A minibinder and its mutants against a Mucilaginibacter sigma-70 protein

Our target was an RNA polymerase sigma-70 region 2 domain-containing protein from Mucilaginibacter.

The target sequence: MASILLSNDNLLKAIRAKSRVGAEALYDQYAKVLSLAIFRIVRDRELTDTLLEETFHQIWDDAVQYNEHETPLLAWMLGIAKNLALQQTTVIKTETTESVILEFKLA

The starting minibinder: SVEEVFKILAKLAPNEDGLRERLFNEMLAAYNSGKSLEEAIRMDANFMGYPESVQIEFIEIFEDLLALQQ

This is the structural model for those sequences.
């Protein structure tokens, strides 16, 4: 069992304390991975950047409620990022329901 | 590039005492020695400390990143 979860306790404490340093560290550490997860869903760089900001805002707001004993921090943040991205990719947006949805799911 | 992947992975570690640079260099050296991407990523002790489900998710993300850069 890896007990080297890695000063994530310090990062989480800083975020829950609403520390500016904690917010910058969180962004520096995780932004690219979260951005990649979002981009895989929306395939749009500008929308990805917008959703990334929204993702961090939600992480920031919900950090007090996050339970590190049930969900790994990174998995929790990935869930937030993916959920926001899926909300943006309007599920069925065309009256012509050709191909696009199937290719999107198969991609 | 694989270097970009390894930089992203190293940043998941705490920013202390050159740890990120050491992890990056270990992954790059393994890859340059002929190991697969997954084998090189496993040199990152910080990454191997995450739950298995998180490890799998990241490996998929990074493999997709490299495919897009091809």
């Amino acid at each position: 069992m890896a007990s080297i979860l890695l000063s994530n306790d310090n990062l989480l404490k800083a975020i829950r304390a609403k520390s500016r340093v904690g917010a910058e560290a969180l962004y520096d550490q995780y932004a690219k991975v979260l951005s990649l997860a979002i981009f895989r869903i929306v395939r749009d760089r500008e929308l990805t950047d917008t959703l990334l900001e929204e993702t961090f805002h939600q992480i920031w707001d919900d950090a007090v409620q996050y339970n590190e004993h049930e969900t790994p921090l990174l998995a929790w943040m990935l869930g937030i990022a993916k959920n926001l991205a899926l909300q943006q990719t309007t599920v069925i947006k065309t009256e012509t329901t050709e191909s696009v949805i199937l290719e999107f799911k198969l991609a | 590039s694989v270097e970009e992947v390894f930089k992203i992975l190293a940043k998941l570690a705490p920013n202390e005492d050159g740890l990120r640079e050491r992890l990056f260099n270990e992954m790059l050296a393994a890859y340059n020695s002929g190991k697969s991407l997954e084998e090189a990523i496993r040199m990152d002790a910080n990454f191997m400390g995450y739950p298995e489900s998180v490890q799998i998710e990241f490996i998929e993300i990074f493999e997709d990143l490299l495919a897009l850069q091809q």

Every structure and outcome here was predicted by computer rather than measured.

We begin with L65H, in helix 5 of the binder, where the leucine rested against the target's L36. This mutant was predicted to bind more tightly than the start. The histidine kept the L36 contact, while the binder's neighbouring D64 moved its salt bridge from target R40 to R43. That rearrangement may have helped, or a partly polar side chain may simply have suited the spot. L65H was kept, and this mutant became the template, the best design so far, on which further mutations were made.

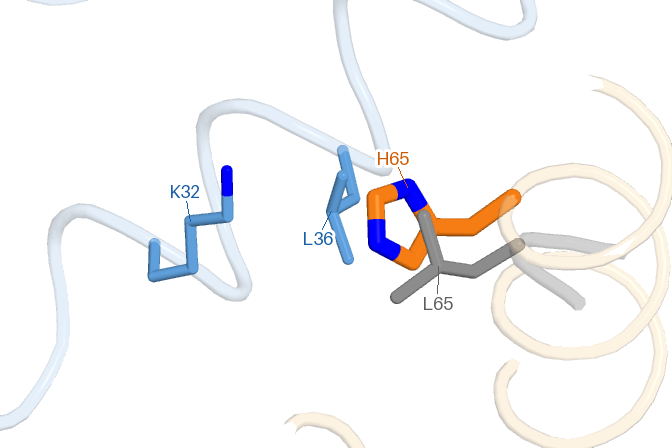
L65H beside target K32 and L36, with the old side chain in gray, the new one in orange and target residues in blue. The close-ups each come from a single predicted structure, whose polar contacts are dashed; the description keeps to bonds found in a majority of the models.

Next came I8Q+Y50F. The binder's I8, in helix 1, lay against target K32 and V33, and its loop residue Y50 touched target L74. Incorporating the pair was predicted to reduce affinity sharply. The mutant could not be placed reliably on the target, so there were no new contacts to read. A polar glutamine may have been a poor partner for V33, although the loss of the tyrosine hydroxyl was not tested separately.

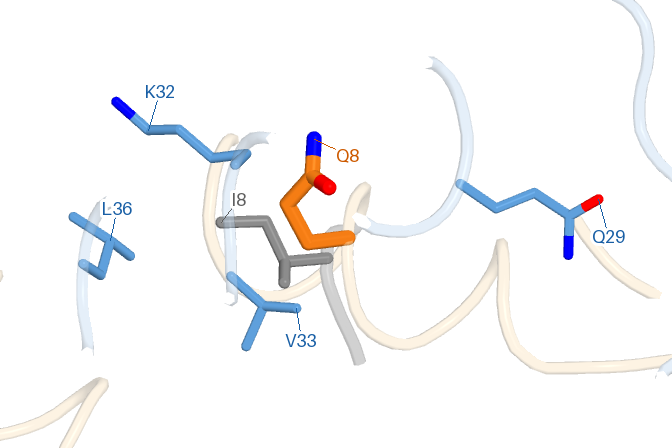
I8Q with target Q29, K32, V33 and L36.

N15D changed a binder loop residue that only grazed the target's L5. Set against the template, this mutant was modelled as a roughly equivalent binder. The aspartate made no lasting contact with the target, which suggested that a charge at this fringe position mattered little. The template kept N15.

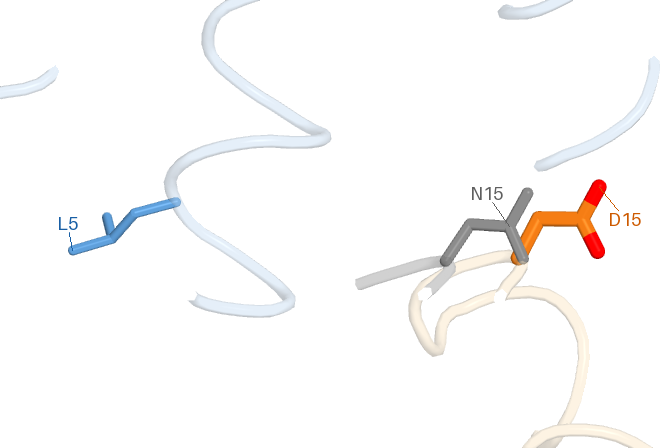
N15D and target L5.

In L12G+E57Q, the mutations fell on two binder helices. L12, in helix 1, had nestled against target Y30, while E57, in helix 5, had lain along target K82 and formed a salt bridge with it. The prediction was for much looser binding, with no dependable arrangement of the complex. Glycine removes a hydrophobic side chain and tends to destabilize a helix, and glutamine removes the charge facing K82. Either could have been responsible, and neither was kept.

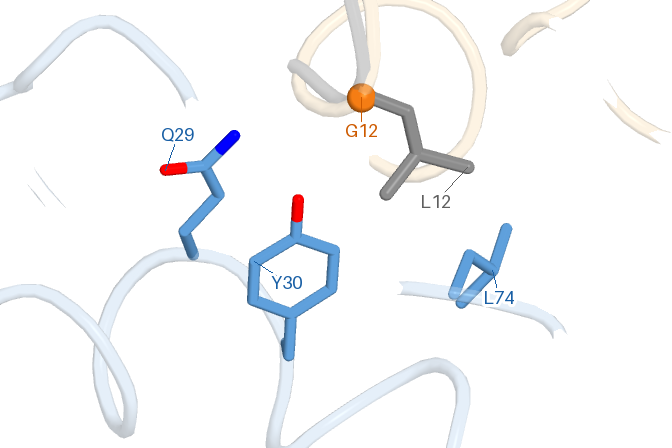
L12G, overlaid on the template's pose, with target Q29, Y30 and L74.

F62W+L68I stayed within the binder's helix 5, where F62 contacted target V33 and L36, and L68 contacted target F39. Making these mutations was expected to cost a great deal of affinity, and no trustworthy complex emerged. Notice that both positions remained hydrophobic, so shape was the more likely issue. Tryptophan may have been too bulky, or isoleucine, which branches close to the backbone, may have fitted poorly against F39.

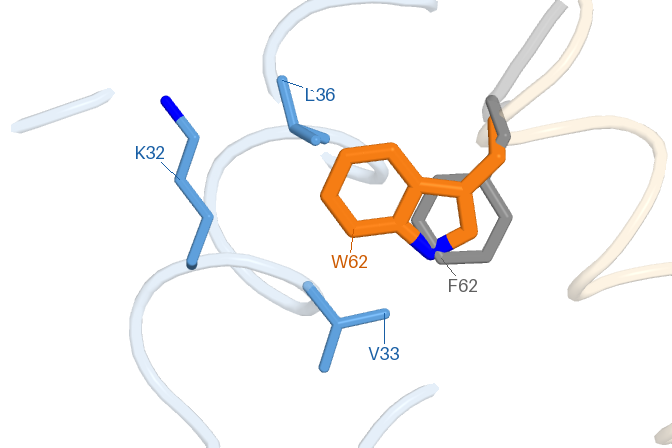
F62W with target K32, V33 and L36.

On the same binder helix, I61Y replaced an isoleucine that sat against target L36, A37 and R40. Compared with the template, the mutant was a far weaker binder in the prediction, and its position on the target was uncertain. Because this was a single mutation, we can assign the effect to position 61. The likely reading is that a long aromatic side chain did not fit where the helix ran close to the target.

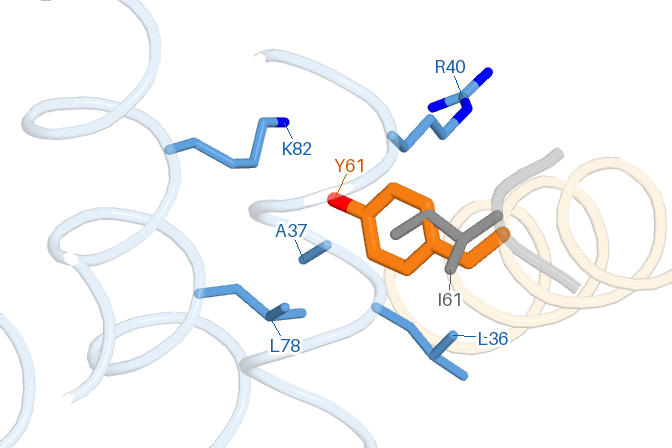
I61Y among target L36, A37, R40, L78 and K82.

Now consider R20M+E60K. The binder's R20, in helix 2, just brushed target Q29, and its E60, in helix 5, formed a salt bridge with target R40. This pair was flagged as probably much looser than the template, and it gave no reliable bound structure. Lysine would have put a positive charge opposite R40, a plausible source of repulsion, but losing R20 may also have contributed.

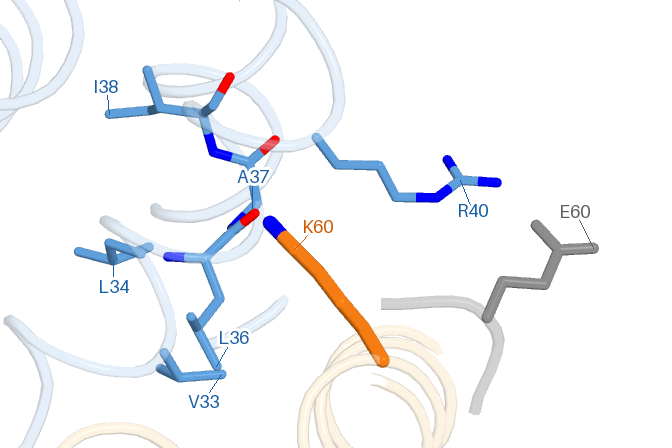
E60K, overlaid on the template's pose, with target residues including L36, A37 and R40.

E60L+L68G changed that same partner of target R40, together with the binder leucine that leaned on target F39. Incorporating both was predicted to lower affinity greatly, and the binding geometry was left unresolved. Leucine could not pair with the arginine's charge, while glycine offered F39 no side chain and may have loosened helix 5. We cannot divide the effect between them. The template still carried only L65H.

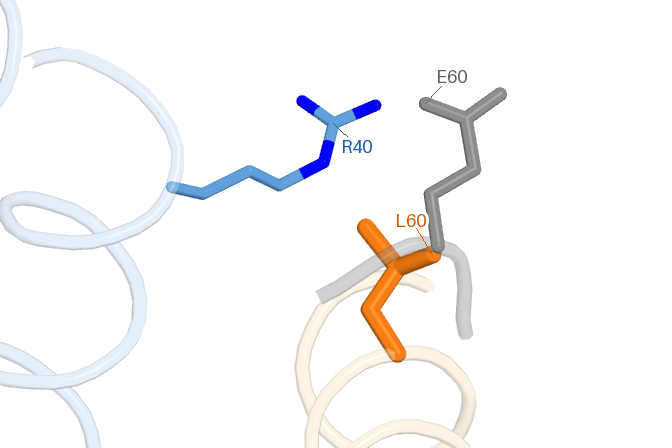
E60L, overlaid on the template's pose, with target R40.

K11R took us back to the binder's helix 1. The lysine formed a salt bridge with target D28 and a hydrogen bond to that residue's backbone, while its own backbone bonded to target Q29. Beside the template, the mutant was computed to bind about equally well. Arginine preserved both hydrogen bonds but not the salt bridge, so that particular ion pair may have contributed little. K11 stayed.

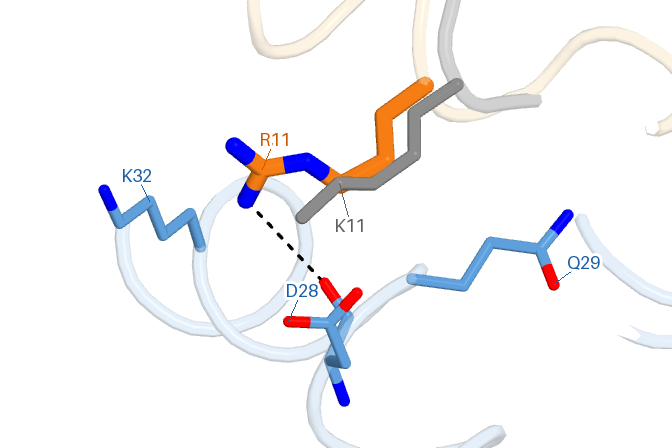
K11R with target D28, Q29 and K32.

L12M+Y50E combined the binder's helix 1 contact on target Y30 with its loop contact on target L74. The calculation pointed to tighter binding than the template's. M12 still touched Y30, reached target V33 and L74 as well, and made a backbone hydrogen bond to target Q29, as binder K11 lost its own. E50 remained against L74, where binder V54 joined it. The flexible methionine may have filled this hydrophobic patch more fully, though the gain belonged to the pair. Both mutations entered the template.

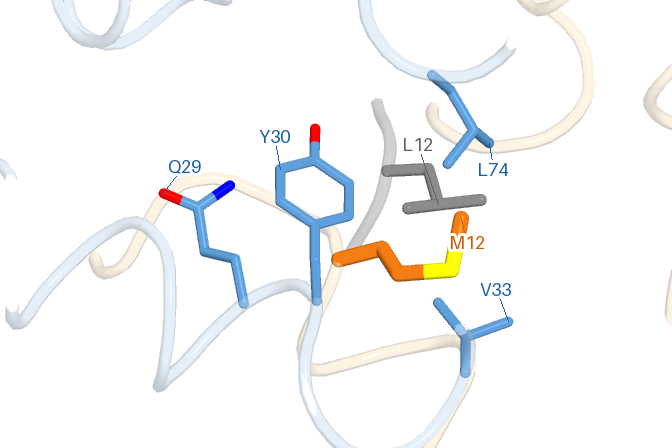
L12M with target Q29, Y30, V33 and L74.

F58L+L68D altered the binder's helix 5, where F58 pressed against target V33, L74 and L78, and L68 now only skimmed target F39 and R43. Introducing the two was predicted to weaken binding severely, and no credible placement on the target was found. The smaller residue at 58 might have left a gap in this setting, or aspartate, charged and a poor helix former, might have been unwelcome beside F39. The template was unchanged.

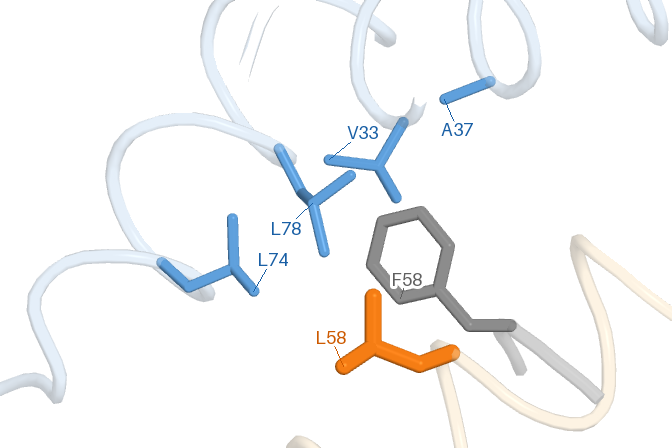
F58L, from F58L+L68D, with target V33, A37, L74 and L78.

E50Y+F58L restored the binder's loop tyrosine, where glutamate had touched target L74, and again replaced the phenylalanine lying on target V33, L74 and L78. Set against the template, this mutant was a stronger predicted binder. Y50 and L58 both contacted L74, binder N15 settled against target L5, and binder I61 lost its contact with target R40. Those contacts did not clearly explain the gain. Leucine was evidently acceptable at 58, which cast suspicion on L68D in the previous mutant, although position 50 differed too. This became the template.

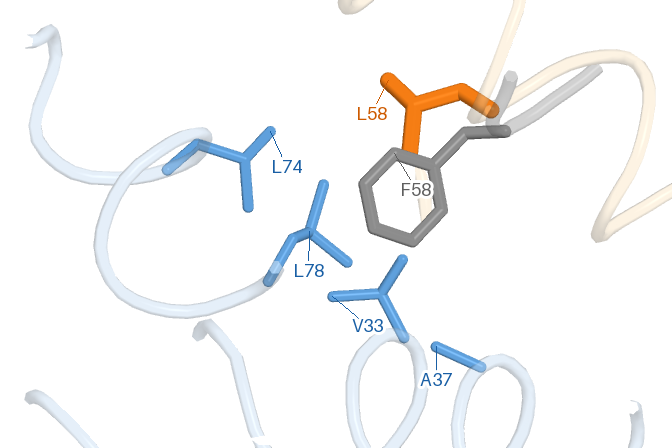
F58L, from E50Y+F58L, with target V33, A37, L74 and L78.

E16I changed a binder loop residue with no persistent contact on the target. It was flagged as likely to bind far more loosely, and the complex could not be modelled with confidence. Interface contacts offered no explanation. Perhaps exchanging a charged residue for a branched hydrophobic one disturbed the loop, but that is conjecture. E16 was retained.

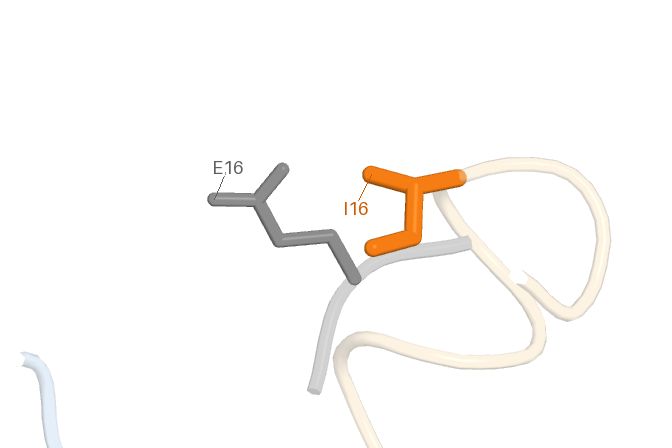
E16I, overlaid on the template's pose, with no target residue near enough to be drawn.

E4D+E60Y involved two salt bridges, from binder E4 in helix 1 to target K32, and from binder E60 to target R40. Incorporating these mutations was predicted to leave affinity about the same. The shorter D4 no longer held on to the target, whereas Y60 lay against R40. The binder also lost the contacts of N15 with target L5 and of F62 with target V33. Neither salt bridge seemed indispensable, perhaps because an aromatic ring against arginine offered some compensation. The pair was not carried forward.

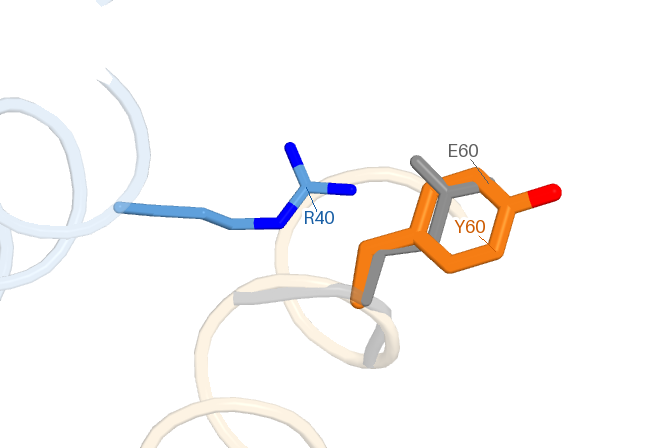
E60Y and target R40.

E57A+L58V changed neighbours in the binder's helix 5, the glutamate that lay along and paired with target K82, and the leucine on target L74. Relative to the template, the mutant was modelled as a weaker binder. A57 had no stable contact, and V58 only grazed target V33, L74 and L78. Elsewhere, binder M12, R20 and I61 gained interactions with target Q29, D28 and R40, respectively, while binder N15, V54 and E60 lost theirs with target L5, A75 and R40. Shortening two adjacent side chains probably left this stretch poorly seated, and neither mutation was kept.

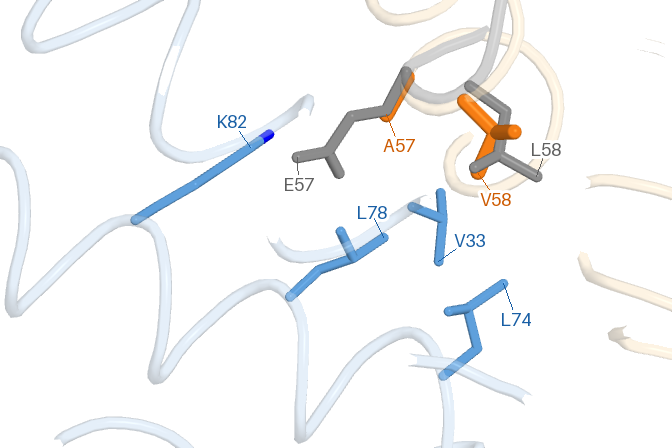
E57A+L58V with target V33, L74, L78 and K82.

I61V trimmed one carbon from the binder isoleucine that rested on target L36 and A37. Its predicted binding was about indistinguishable from the template's. Valine kept both contacts, so this site apparently accepted a slightly smaller branched residue far more readily than a tyrosine. The template kept I61.

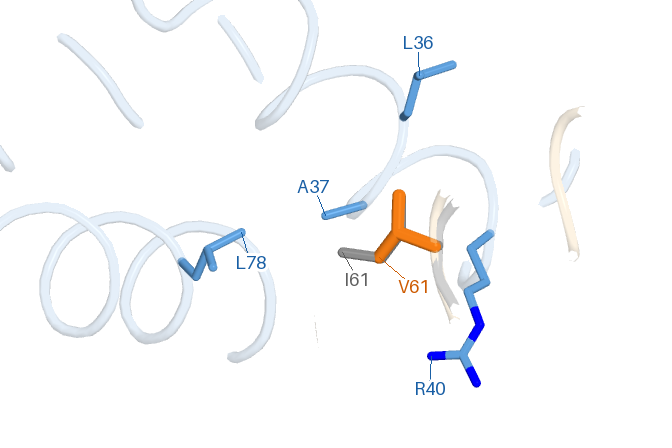
I61V with target L36, A37, R40 and L78.

The best design overall was therefore the template reached with E50Y+F58L, which differed from the start by L12M+F58L+L65H. It ranked far above the start, and its interface was predicted with confidence.

Its sequence: SVEEVFKILAKMAPNEDGLRERLFNEMLAAYNSGKSLEEAIRMDANFMGYPESVQIELIEIFEDHLALQQ

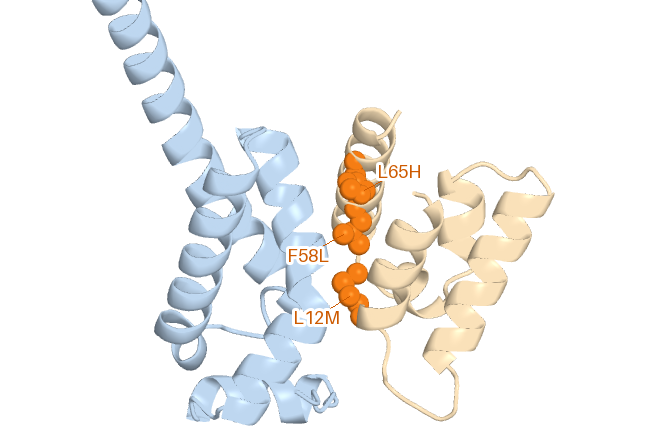
The whole final complex, with the target in pale blue, the binder in pale orange and the side chains of L12M+F58L+L65H as orange spheres.

So what did this target want? The predictions favored hydrophobic side chains of the right size over target Y30, V33, L36, A37 and L74, supplied by binder I8, M12, Y50, V54, L58, I61 and F62. Methionine at 12 and leucine at 58 belonged to the best design, though each arrived with a partner mutation. Position 61 suited isoleucine or valine, position 65 favored histidine over leucine, and every mutant that replaced L68, beside target F39, fared much worse, always with a second mutation present.

Around that core, the favored binder offered complementary charges, with E4, K11, E57, E60 and D64 facing target K32, D28, K82, R40 and R43, respectively. There was some latitude here, since K11R and E4D+E60Y were tolerated. The predictions argued most directly against tyrosine at binder position 61 and isoleucine at 16. From paired mutations, and so less certainly, they also discouraged glycine at 12 or 68, polar replacements at 8 or 68, tryptophan at 62, a positive charge facing target R40, and giving up the glutamate at 57 or shortening 58 to valine.